# A nanobody against a group I intron-associated PD-(D/E)XK endonuclease

The target, a group I intron-associated PD-(D/E)XK endonuclease from Bacillaceae: MNEAKKNSHMVGTVSELSVMLEYAKRGYTINLPTTPARYDFIAEKDGRSVKVQVKHGSTFNGERELLGFSKTPYNKRDVDVIAMFDSNDGTIYYIPTDHVEGMTSIRLRIEPYLYSVKSEKALIAEHYKKFIG

The starting nanobody (numbered sequentially, like the target): QVQLVQSGGGLVQAGGSLRLSCAASVRLDSGTFMGWYRQAPGKQRELVADILKDGNARYADSGKGRFTISRDNAKNTVYLQMNRLKPEDTAVYYCHARNAPKPDDEAWGQGTQVTVSS

The predicted pose of the binder on its target:
């Protein structure tokens, strides 16, 4: 495995663990699927269950958006929340799946772009900071 | 390591059109986006447009309504259609590809000159 591929794998693992930690700190039981599933884990508390899919998002210099990708379209039947982890500062954004239903990419805008830029499907990150349990 | 092969560009009269092409040497994964930046003399390199594998695109206002980015995933190629060109569009145009999960994993083309005469 080359260095770039190895680093990508570890970044995904860190994102998943970080999001699970946030749910665990809030008293949720973390349930990991033993067979393939579209969600990464189920968080359970007080008789409620939340199917969470984690996405690693990163920004690069001069670009103030996070990008998330899926091989299959996001579907609210299979996943309740998409949690995007910003590896730069550890912020987690909680996106209800119905806000990205049928999409395979997410553009989450952290700050106004440095240049006037138009994106048809960008989400505004400030609207997604609130924890979803 | 991704290699980017640019084609297109050249000299055109104001109001004319050009189509830029950029082909990646290898198949790009779903997290990779491609696009163009441009740099005029004495100015900083600026985004023109980029596009994700699923067609999710963004455009700089400088080409608003005149430029269209598109992507042919089967050919690993991205296109920039530039219509109603203005002398202000004169610049070296650079193709860019980046793997979003690995932001340091990026490639740039060699650049192509676009010159728009008045």

All structures and effects described here came from computational predictions assessed at the binding interface, and none was measured.

## CDR3 and CDR1

Round 1 combined R98Y+P101V+K102R in the nanobody's CDR3 and gave a poorer predicted binder than the starting design. The mutations traded a positive charge for an aromatic ring, freed the backbone from a proline and swapped one basic side chain for another. Neither design settled into a reliable pose, so there were no contacts to explain the difference.

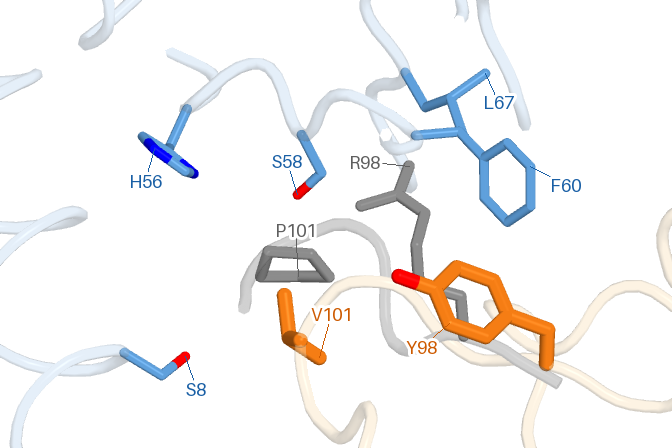
R98Y and P101V near target residues H56, S58, F60 and L67, with old side chains in gray, new ones in orange and the target's residues in blue. The close-ups each come from a single predicted structure, whose polar contacts are dashed; the text goes by what most predictions agree on, which may be fewer bonds.

In round 2, R98Y was made alone, and computed binding went down. The placement on the target remained uncertain, but tyrosine was now disfavored at this position without the other two mutations. The starting sequence remained the working design.

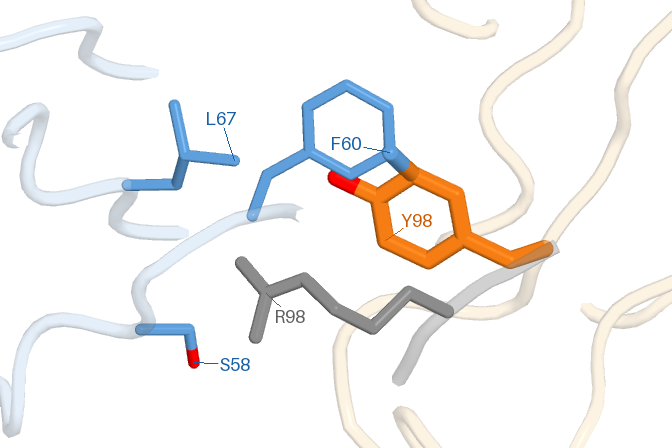
R98Y with target residues S58, F60 and L67.

F33V, in CDR1, produced a large predicted gain in round 3. For the first time the nanobody docked in a well-defined way, with V33 just grazing the target's L67. So slight a contact could hardly account for the gain. More likely, the phenyl ring had been in the way, and a small hydrophobic side chain let the neighboring loops reach the target. F33V was carried forward.

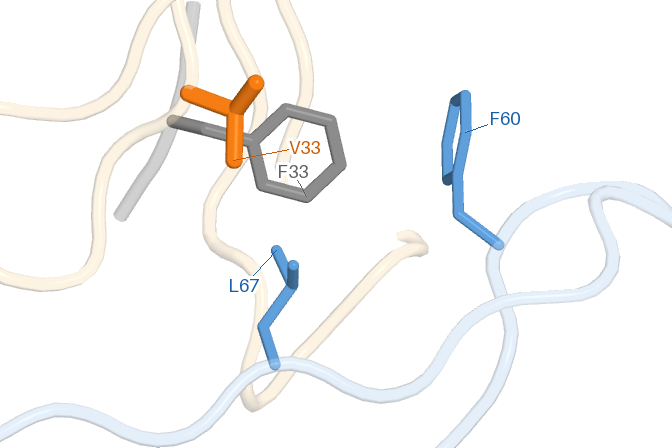
F33V with target residues F60 and L67.

Round 4 brought V33F+D54S+E106D, one mutation in each CDR, and the predicted effect was strongly negative. The defined pose disappeared. In the working design, D54 had hydrogen-bonded to the target's T104 and S105, including the S105 backbone, and the nanobody's E106 had rested against target F60. Both replacements had less reach. Restoring the phenylalanine of the poorly docked starting design might have been enough on its own, though the three effects could not be separated.

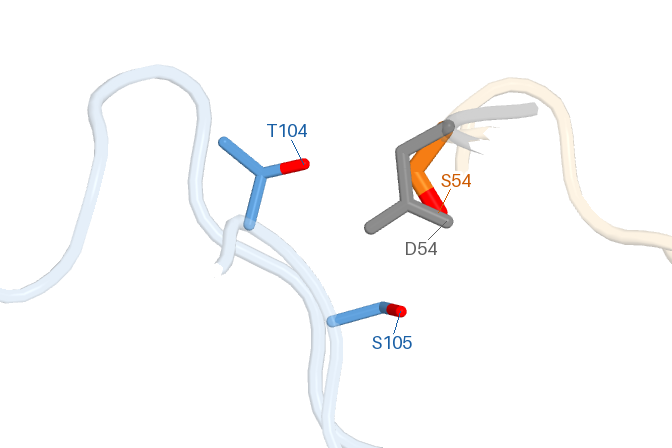
D54S with target residues T104 and S105, the variant superimposed on the working design's pose.

## CDR2 and the target's strands

The CDR2 mutations of round 5, D50S+L52I+D54G, made a far poorer predicted binder. No dependable pose remained. D50 had formed a salt bridge with the target's R107, despite lying near the like charges of E63 and E65. L52 had packed against target L67, F69 and R107, and D54 had held T104 and S105. Removing two carboxylates while reshaping the leucine probably disturbed both the polar and the hydrophobic parts of this contact.

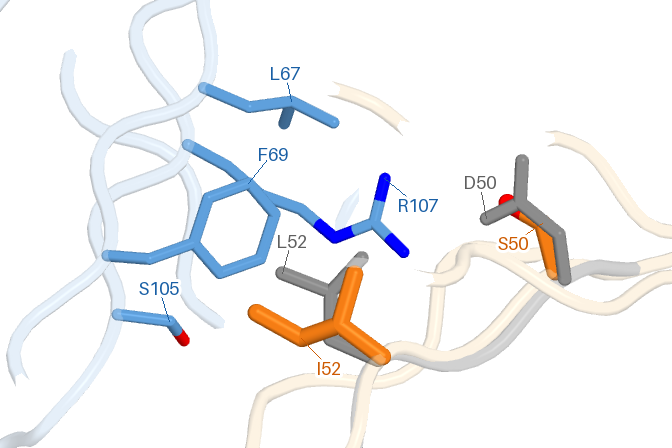
L52I and D50S with target residues L67, F69, S105 and R107, the variant overlaid on the working design's pose.

Round 6 changed only the leucine, with L52T, and computed binding fell sharply. The model could no longer place the nanobody with confidence. The target's L67 and F69, together with the long side chain of R107, offered a largely nonpolar surface that suited leucine. Threonine is shorter, branches close to the backbone and carries a hydroxyl, so it presumably covered that surface badly.

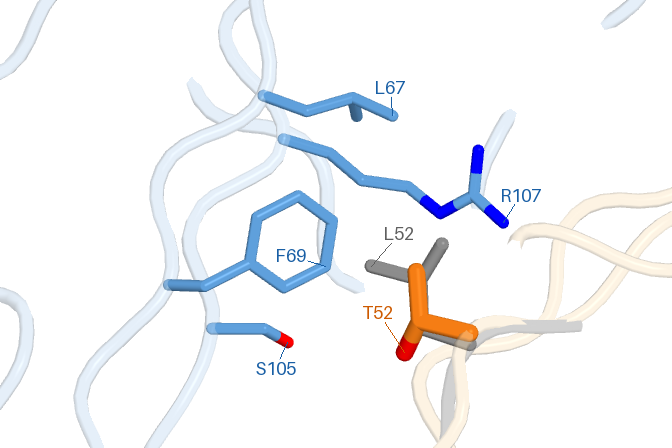
L52T with target residues L67, F69, S105 and R107, the variant set onto the working design's pose.

D50E+A57M in CDR2 and P103E in CDR3 came together in round 7, for a large predicted loss. The docking again became uncertain. Glutamate kept the charge that D50 had offered to target R107, but its extra length may have brought it nearer E63 and E65. A57 had only brushed the target's R107, S119 and E120, where methionine might not have fitted. P103E put a charge where proline had lain against target F60. Any of these could have contributed.

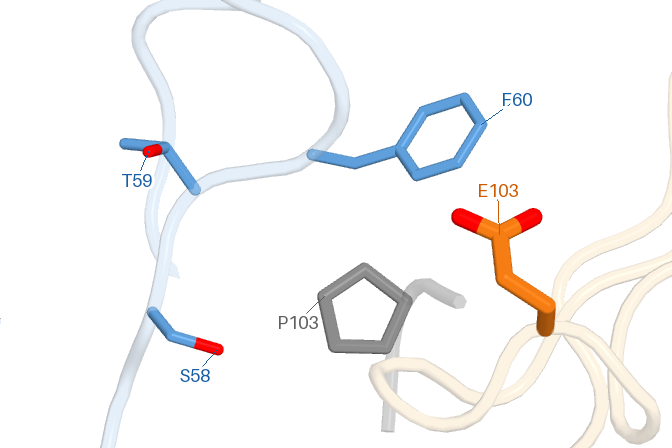
P103E with target residues S58, T59 and F60, the variant superimposed on the working design's pose.

In round 8, the CDR2 mutation N56W was computed to be unfavorable. Here the pose survived. The asparagine had hydrogen-bonded to the target's S105 and R107 and packed against R107 and K121. Tryptophan kept the backbone hydrogen bond to R107 and spread over more of the target, touching M103, S105, I106, R107, K121 and A122. However, the side-chain hydrogen bonds were gone, and the nanobody's L52 lost its contact with target L67. The broader packing apparently did not make up for what the small amide had provided.

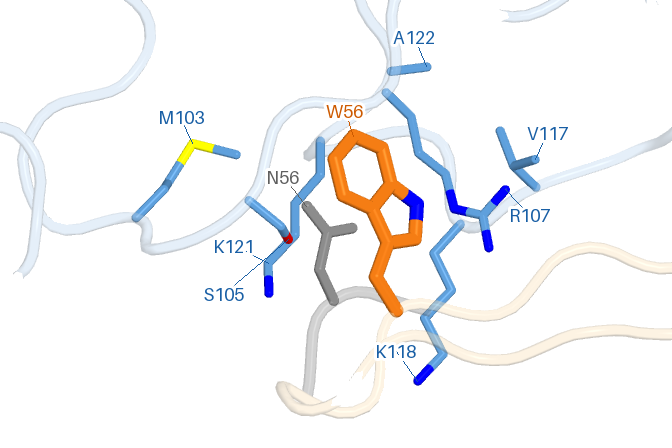
N56W among target residues M103, S105, R107, K121 and A122.

With V33I in CDR1 and D54G+R58A in CDR2, round 9 sent computed binding steeply down. The variant had no convincing pose. The nanobody's R58 had formed salt bridges with target E63 and E65 and lain along E65, R107, V117 and S119, even though R107 shared its charge. Alanine could supply neither the charge nor the reach. Glycine also removed the D54 side chain, and isoleucine added bulk at position 33, so the loss could not be assigned to one mutation.

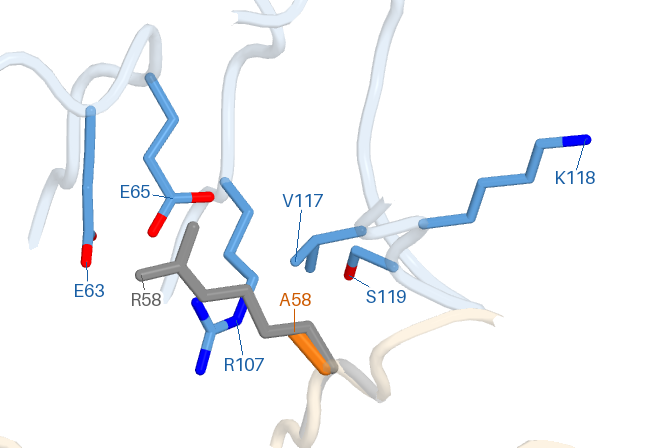
R58A with target residues E63, E65, R107, V117 and S119, the variant overlaid on the working design's pose.

Round 10 joined L52I in CDR2 to H96N+P103W in CDR3, and the predicted effect was negative. The nanobody stayed docked, with altered contacts. I52 packed on the target's F69 and S105 but gave up L67 and R107, and the nanobody's N56 lost its hydrogen bond to S105. H96 had packed against target F60, whereas asparagine found no stable partner. W103 kept the F60 contact and added a hydrogen bond to the backbone of target T59. Since isoleucine at 52 was compatible with a pose here, the collapse in round 5 probably involved the aspartate mutations as well.

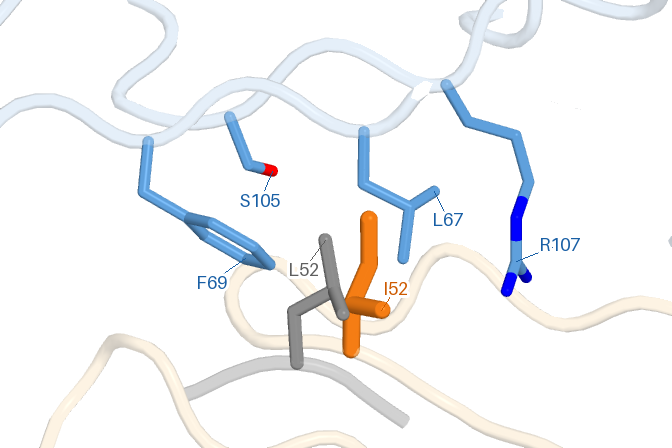
L52I with target residues L67, F69, S105 and R107.

## The loops around the target's F69 and R107

S30A, in CDR1, gave a better predicted binder in round 11. Serine and alanine both made only glancing contact with the target's F69, so the contacts did not explain the gain. Losing the hydroxyl may have subtly changed the loop's preferred shape. S30A joined F33V in the working design.

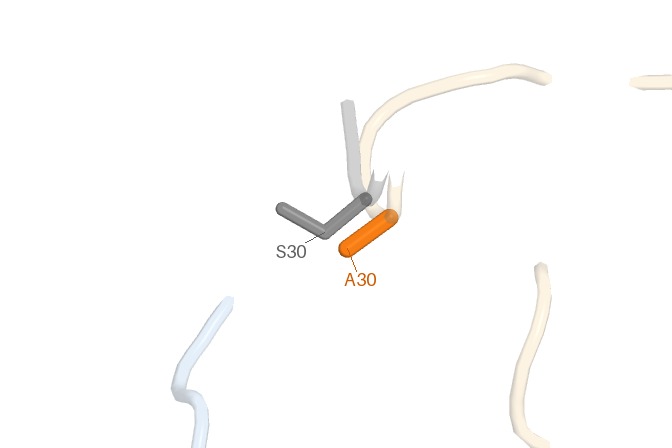
S30A, with no target residue near enough to be drawn.

Round 12 spanned the three CDRs with V33I+R58G+R98T and brought a large predicted loss. Both of these nanobody arginines had formed salt bridges with the target's E63 and E65. R58 had also packed against those glutamates and R107, and R98 against F60. With both charges gone and a larger residue at 33, no reliable pose was found. The result fitted a need for basic partners opposite the acidic pair, and it suggested in hindsight why R98Y had been disfavored.

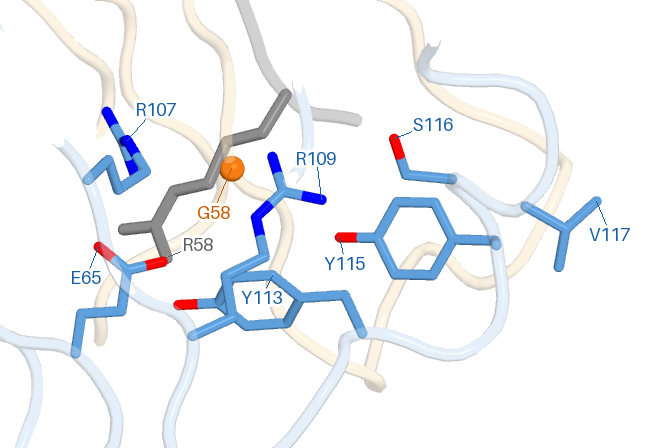
R58G with target residues E65, R107, Y115 and V117.

The CDR3 mutation P101Y, in round 13, was computed to be strongly unfavorable. Proline had only skimmed the target's H56 and S58, yet the defined pose was lost when it was replaced. Those faint contacts explained little. Proline may have held CDR3 in a useful shape, or tyrosine may have been too large for the space.

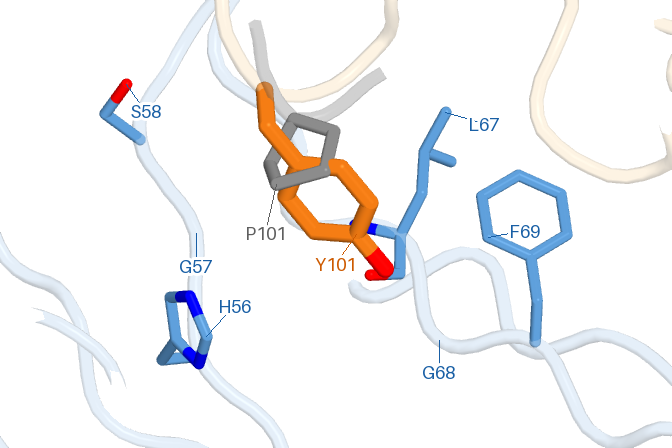
P101Y with target residues H56, S58, L67 and F69, the variant set onto the working design's pose.

Round 14 made N56S in CDR2, and computed binding dropped a long way. The nanobody no longer had a clear placement. Serine can form hydrogen bonds, but it was probably too short to reproduce those from asparagine to target S105 and R107, or the packing on R107. Together with N56W, this suggested that the position needed both the reach and the polar groups of the amide. Tryptophan's extra packing may have been why it fared less badly.

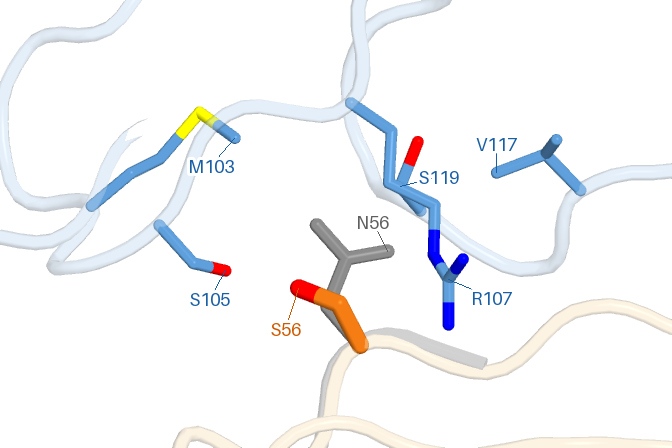
N56S with target residues M103, S105 and R107, the variant superimposed on the working design's pose.

In round 15, G31M in CDR1 and K53S+Y59Q in CDR2 yielded a predicted gain. Glycine had hardly reached the target's F69, whereas methionine packed against it, a natural pairing of a flexible nonpolar chain with an aromatic ring. Position 53 had no lasting target contact before or after. Y59 had lightly touched target S116 and K118, and Q59 now formed a backbone-to-backbone hydrogen bond with K118. In the nanobody's framework, Y37 gained packing on target Y115 and L47 on V117, while R58 lost its packing on E65 but kept the salt bridge. This suggested a small resettling of the interface, for which no single mutation could be credited. All three were kept.

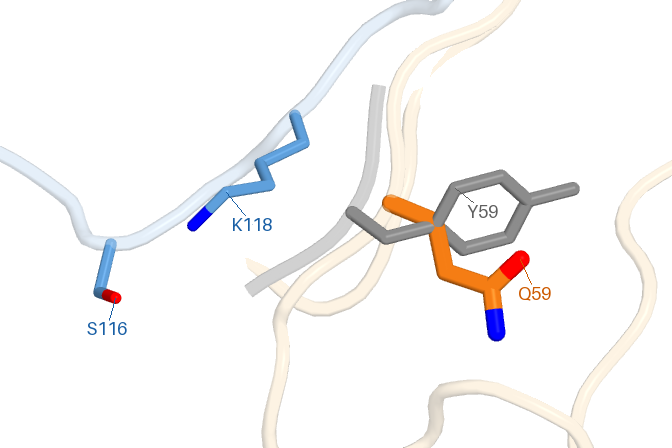
Y59Q with target residues S116 and K118.

## The whole interface

The best design carried S30A+G31M+F33V+K53S+Y59Q. It had a confidently modelled interface and was a far better predicted binder than the start.

Its sequence: QVQLVQSGGGLVQAGGSLRLSCAASVRLDAMTVMGWYRQAPGKQRELVADILSDGNARQADSGKGRFTISRDNAKNTVYLQMNRLKPEDTAVYYCHARNAPKPDDEAWGQGTQVTVSS

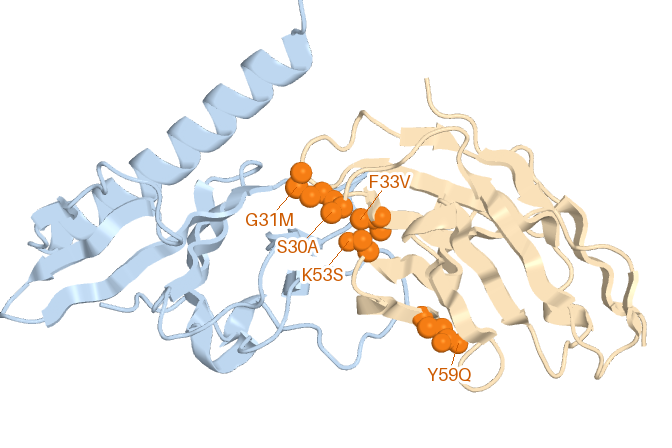
The final complex, with the target in pale blue, the nanobody in pale orange and the side chains that differ from the start as orange spheres.

The predictions favored a CDR2 closely matched to the target's strands: leucine at 52 against L67, F69 and R107, and asparagine at 56 hydrogen-bonding to S105 and R107. Single mutations supported both choices. Evidence for the charged positions came mostly from combined mutations, and favored keeping D50 opposite target R107, D54 at T104 and S105, R58 at E63 and E65, and R98 at E65.

Around that center, the favored design covered the target's F60 with H96, R98, P103 and E106, and its F69 with M31 and A100. Framework residues Y37 and L47 packed on the target loop bearing Y115 and V117. The nanobody's A57, Q59 and D61 used their backbones to bond to S119, K118 and S116 of the same loop, and D61 added a salt bridge to K118.

The predictions also favored valine at 33, alanine at 30 and proline at 101, although these barely contacted the target. They weighed against a shorter, polar residue at 52, against replacing the amide at 56 and against stripping charges from the paired residues. Aromatic bulk at 33, 56, 98 and 101 was disfavored too, even at 56, where it touched more of the target.